# Nanobody design against a pyridoxamine 5'-phosphate oxidase-related protein

Target, an FMN-binding protein from the Terrabacteria group: MDLEEAVAVVRQQHRAVLSTLRADGTPQMSPVLATTDDAGHVTVSTSEKSAKVRNLRRDPRAWLCVLPDEFFGRWVQVEGDVEIVELPDAMPLLEEYFRSISGEHDDWEQYRAAMRDEGRVLLRVTPTRAVSAPTG

Starting nanobody: QVQLQESGGGLVQAGGSLRLSCAASGNINHLFGIGWYRQAPGKEREFVAAITRRGGTNYADSVKGRFTISRDNAKNTVYLQMNSLKPEDTAVYYCASADFEYWGQGTQVTVSS

At the modelled site, the binder's CDR1 lies against helical target residues, including Y97, F98, I101, Y111, A114 and E118. CDR2 sits near target S102, and CDR3 reaches target P31, L33, T46, K52 and R120. Numbering runs sequentially along each chain and follows no antibody scheme.

All structures and binding outcomes here are computed, not measured. Each trial makes substitutions in the parent, the best design so far, and is compared with it.

## Trial 1: H30K+R54Y

Binder H30 rests against target Y111, A114 and M115 and hydrogen-bonds to E118. Binder R54 hydrogen-bonds to the backbone of target S102. Predicted binding is greatly reduced, and the parent stays.

The variant has no reliable pose. A flexible lysine may replace the ring poorly, or tyrosine may not suit position 54, but the two effects cannot be separated.

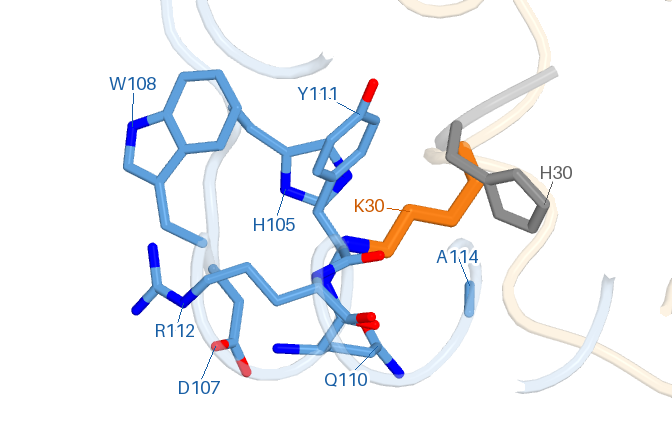
H30K overlaid on the parent's pose near target Q110, Y111 and A114, with the old side chain gray, the new one orange and target residues blue. Only one of the repeated predictions is pictured each time, with dashes for its possible hydrogen bonds; a bond that most other predictions lack is treated as absent in the text.

## Trial 2: F32A

Binder F32 sits in a mostly hydrophobic patch formed by target L33, Y97, F98, I101 and S102. The alanine variant ranks far worse and is dropped.

It cannot be placed on the target with confidence. A methyl group probably leaves most of the patch uncovered.

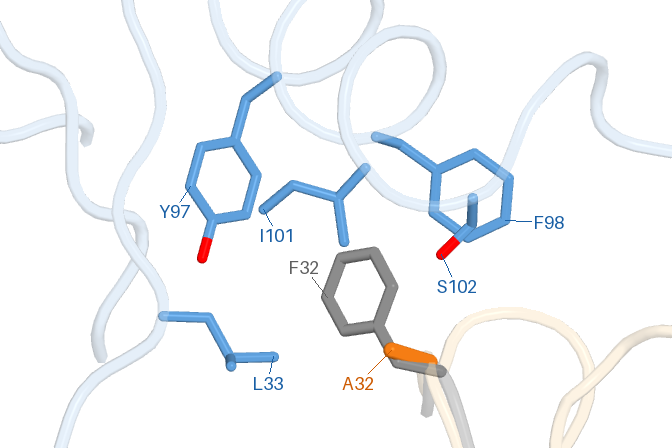
F32A with target L33, Y97, F98, I101 and S102.

## Trial 3: F32L

Leucine now replaces the binder's phenylalanine against target L33, Y97, F98, I101 and S102. Predicted binding is improved, and this design becomes the parent.

L32 keeps these contacts except S102. Binder N29 gains a backbone hydrogen bond to target H105, and binder R54 settles against target S102. Binder H30 loses target M115, and binder E101 loses its salt bridge to target R120. Leucine plausibly covers the patch while letting the loop seat more comfortably.

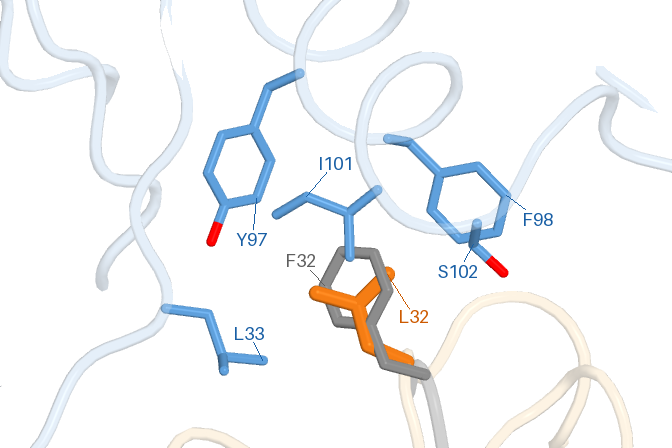
F32L among target L33, Y97, F98, I101 and S102.

## Trial 4: N27V+N29I+E101A

Binder N27 touches and hydrogen-bonds to target Q110, and the backbone of N29 bonds to target H105. Binder E101 contacts target T46, with a hydrogen bond, and forms a salt bridge with target K52. The combination is predicted to be very harmful and is not kept.

No dependable pose emerges. All three polar side chains become nonpolar, so lost hydrogen bonds and charge pairing are a likely cause, though no single substitution can be blamed.

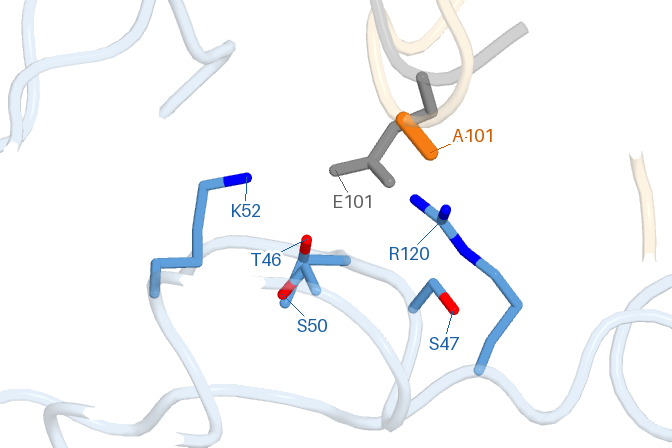
E101A with target T46, S47, K52 and R120.

## Trial 5: N29S+H30F+N58D

Binder N29 has its backbone bond to target H105, while H30 touches target Y111 and A114 and hydrogen-bonds to E118. Binder N58 has no steady target contact. The variant is predicted to bind more tightly, and all three substitutions carry forward.

S29 adds hydrogen bonds to target H105 and Q110, F30 lies against target Y111, A114, M115 and E118, and D58 makes no lasting contact. Binder V2 gains a backbone bond to target E118, and binder E101 regains target R120. Binder R53 loses its hydrogen bonds to target S102 and E104. Broader nonpolar contact at position 30 may help, but this trial cannot assign the credit.

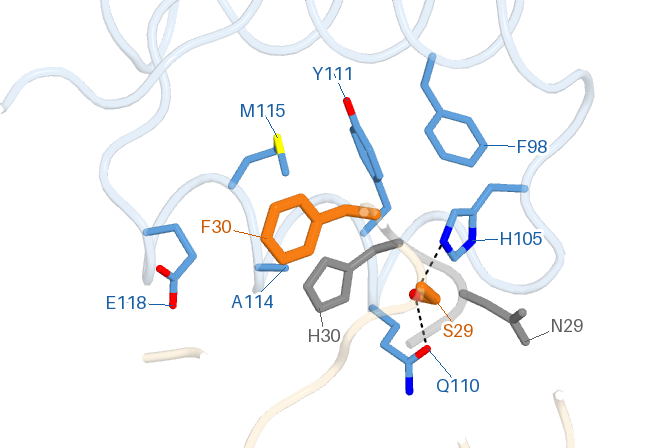
H30F and N29S with target H105, Q110, Y111, A114, M115 and E118.

## Trial 6: L32Q+Y102T

Binder L32 covers target L33, Y97, F98 and I101, and binder Y102 leans on and hydrogen-bonds to target E118. This pair ranks far worse, leaving the parent in place.

The variant's position on the target is uncertain. Glutamine brings a polar amide to a hydrophobic patch, and threonine may be too short to reach target E118. Either could explain the loss.

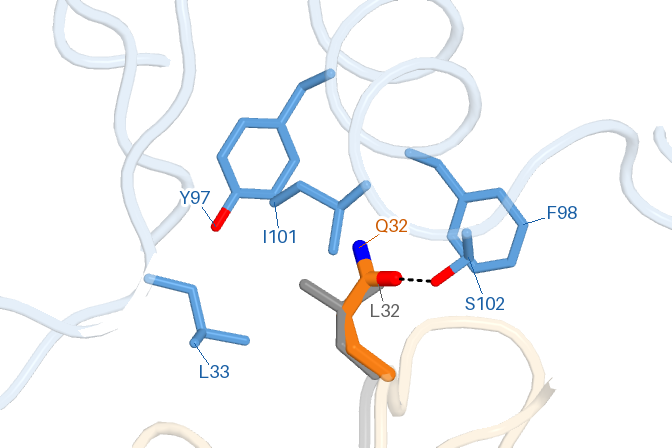
L32Q with target L33, Y97, F98 and I101.

## Trial 7: N27S+S29Y

Binder N27 touches target Q110, and S29 hydrogen-bonds to target H105 and Q110. Predicted binding is sharply reduced, so neither substitution is kept.

There is no trustworthy pose to inspect. Tyrosine may crowd the space that serine occupies, although shortening residue 27 could also contribute.

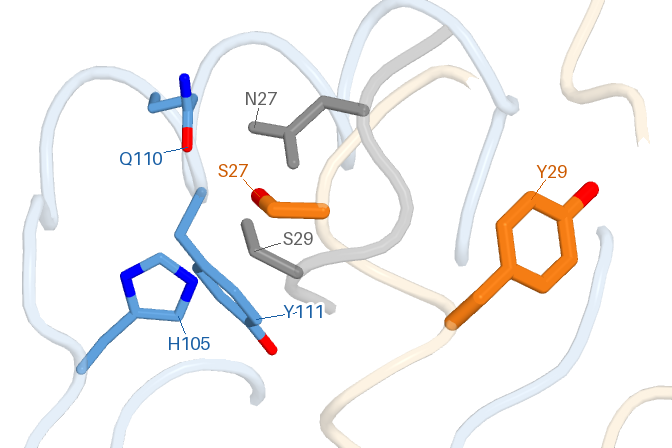
N27S and S29Y overlaid on the parent's pose beside target H105, Q110 and Y111.

## Trial 8: F30H

Binder F30, which contacts target Y111, A114, M115 and E118, reverts to histidine. The variant ranks worse, and F30 stays.

H30 touches target Y111, A114 and M115 and hydrogen-bonds to E118. Binder R53 recovers its bonds to target S102 and E104, while binder V2 loses its backbone bond to target E118. This isolates one substitution from trial 5 and suggests that a nonpolar ring here is worth more than the restored hydrogen bonds.

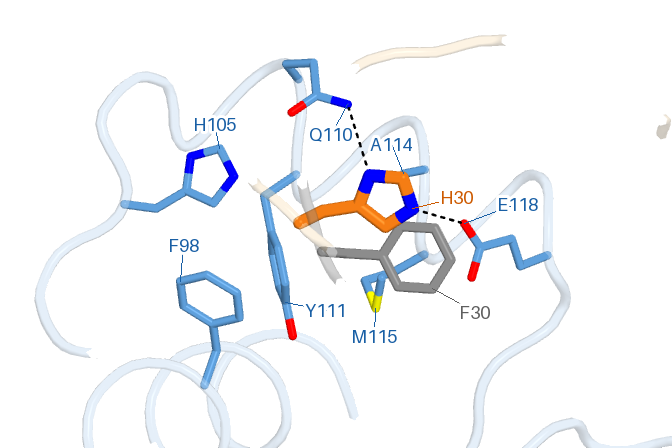
F30H with target Y111, A114, M115 and E118.

## Trial 9: L32E

Glutamate replaces binder L32 against target L33, Y97, F98 and I101. The substitution is predicted to be strongly harmful and is discarded.

E32 keeps only L33 of those target residues and hydrogen-bonds to target S102. Binder S29 loses its bond to target Q110, and binder R53 and R54 lose contacts with target S102 and I101, respectively. A carboxylate is costly to bury, and the new bond probably cannot repay the lost hydrophobic contact.

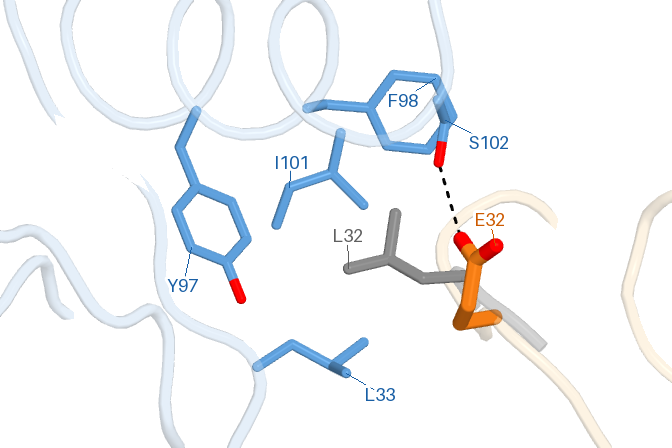
L32E with target L33, Y97, F98, I101 and S102.

## Trial 10: T52S+F100A

Binder T52 has no steady target contact, and binder F100 rests on target P31. The variant ranks better and becomes the parent.

A100 still touches target P31, and S52 makes no stable contact. Binder S29 now rests against target Q110 and gives up its side-chain hydrogen bonds, while binder R53 leaves target S102. The contacts do not explain the gain. A large ring seems unnecessary at position 100, but neither substitution is tested alone.

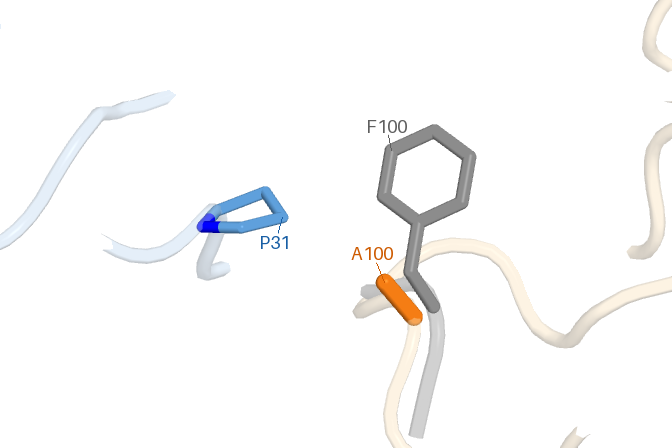
F100A beside target P31.

## Trial 11: S29Y+L32Y

Binder S29 touches target Q110 and bonds through its backbone to H105. Binder L32 covers target L33, Y97, F98 and I101. With tyrosine at both positions, the design is predicted to bind much more weakly and is dropped.

No convincing pose is found. Tyrosine may be too bulky at 29, or its hydroxyl unwelcome at 32. S29Y also appears in trial 7, but never by itself.

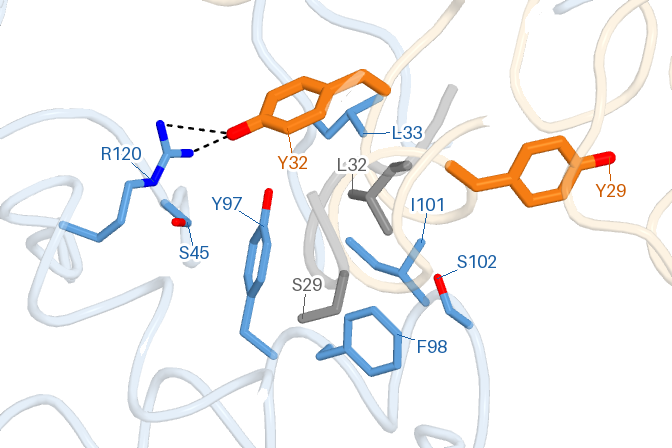
L32Y and S29Y, with target L33, Y97, F98, I101 and S102 among the residues drawn.

## Trial 12: R53F

Binder R53 lies against target F98. With phenylalanine there, predicted binding is reduced, and the parent keeps arginine.

F53 touches target F98, S102 and H105. Binder Q1 gains contact with target E118, and binder R54 trades its packing against target S102 for a bond to the backbone of target E104. These added contacts do not account for the decline. Arginine's charge may suit a rim that includes the acidic target residues E104 and D106.

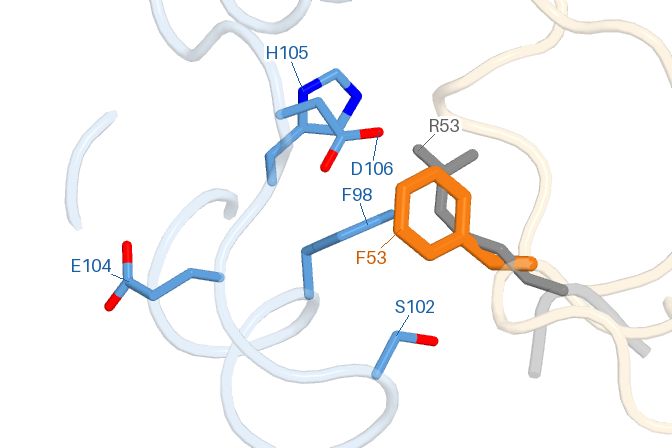
R53F with target F98, S102, E104, H105 and D106.

## Trial 13: F30H+L32P+A100F

In this parent, binder F30 contacts target Y111, A114, M115, E118 and R120. Binder L32 covers target L33, Y97, F98 and I101, and A100 touches target P31. The combination ranks far worse and is set aside.

Its binding mode is unresolved. F30H is already unfavorable in trial 8, and proline may distort CDR1 while removing leucine's contacts. The effect of restoring F100 cannot be read separately.

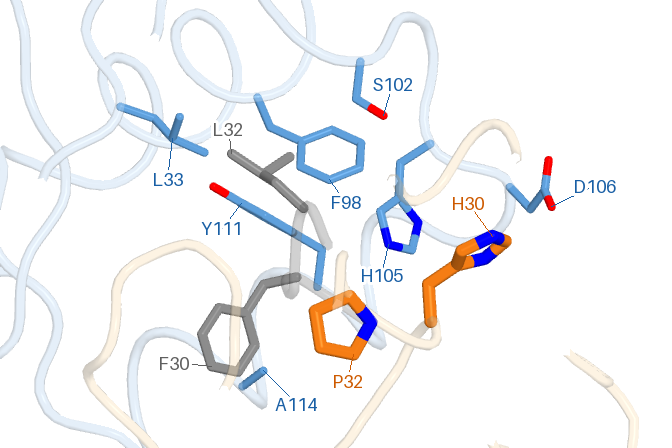
F30H and L32P overlaid on the parent's pose near target L33, F98, Y111 and A114.

## Trial 14: F30L

Leucine replaces the binder ring that spans target Y111, A114, M115, E118 and R120. Predicted binding is greatly reduced, so F30 remains.

L30 reaches only target M115 and E118, and binder N27 loses its hydrogen bond to the backbone of target Q110. Hydrophobicity alone appears insufficient, since leucine lacks the breadth of a phenyl ring.

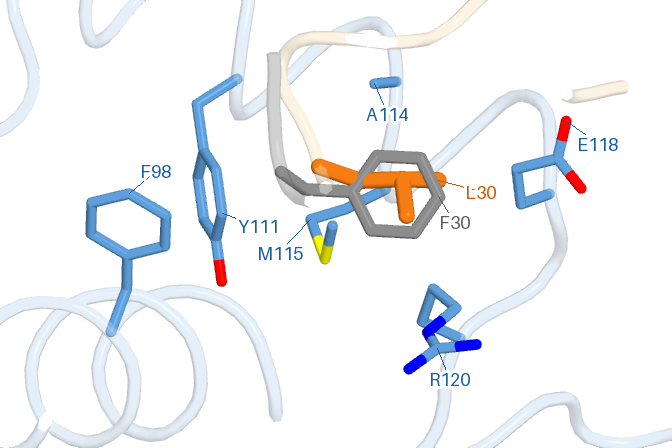
F30L with target Y111, A114, M115, E118 and R120.

## Trial 15: F30H

Histidine is tried again in place of binder F30, against target Y111, A114, M115, E118 and R120, now with S52 and A100 present. It ranks far worse, a larger drop than in trial 8, and is not kept.

H30 touches target Y111 and A114 and hydrogen-bonds to E118, but misses M115 and R120. Binder S29 and R53 regain hydrogen bonds, while V2 loses its backbone bond to target E118 and N27 loses target Q110 and A114. The smaller, polar ring probably supports the surrounding contacts less well.

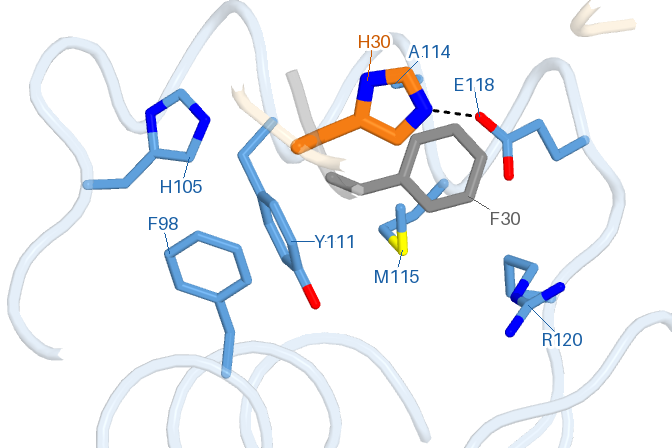
F30H among target H105, Y111, A114, M115, E118 and R120.

## Trial 16: D99S

Binder D99 forms a salt bridge with target R120. Serine here is predicted to be harmful, and D99 stays.

S99 only grazes target P31. Binder A100 loses target P31, and binder E101 loses its packing against target T46 and its salt bridge to K52. The aspartate's charge pairing likely helps hold the rest of CDR3 in place.

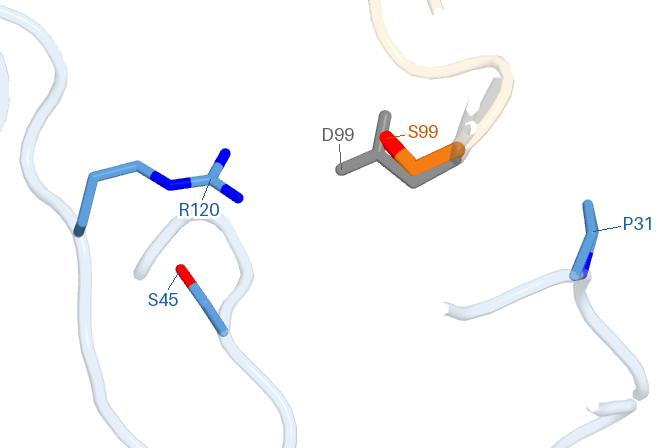
D99S with target P31, S45 and R120.

## Final design

The best design comes from trial 10 and carries N29S+H30F+F32L+T52S+N58D+F100A. It ranks far better than the start, and its predicted interface is moderately confident.

Final sequence: QVQLQESGGGLVQAGGSLRLSCAASGNISFLLGIGWYRQAPGKEREFVAAISRRGGTDYADSVKGRFTISRDNAKNTVYLQMNSLKPEDTAVYYCASADAEYWGQGTQVTVSS

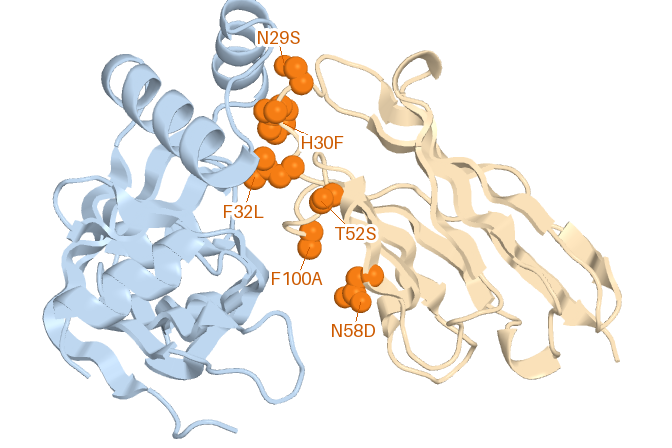
The whole final complex, with the target pale blue, the binder pale orange and side chains that differ from the start as orange spheres.

## What this target wants from a binder

The predictions favor two hydrophobic anchors in CDR1. Binder position 30 does best with phenylalanine across target Y111, A114, M115 and E118, where histidine and leucine both rank worse. Position 32 does best with leucine against target L33, Y97, F98 and I101. Phenylalanine is workable there, but alanine and glutamate are predicted to be very harmful.

In CDR3, the predictions favor an acidic residue at 99 facing target R120. Binder E101 pairs with target K52 and R120, and binder Y102 hydrogen-bonds to target E118 and R120, though neither is changed alone. In CDR2, arginine is preferred to phenylalanine at 53.

Small residues at binder positions 29, 52 and 100 are compatible with the best ranking, as is D58, which pairs with target R15 in the final model. Their individual contributions are unknown. Bulky residues at 29, and glutamine, tyrosine or proline at 32, appear only in poorly ranked combinations and warrant caution. Above all, the predictions argue against giving up hydrophobic contact at 30 or 32 in exchange for a hydrogen bond.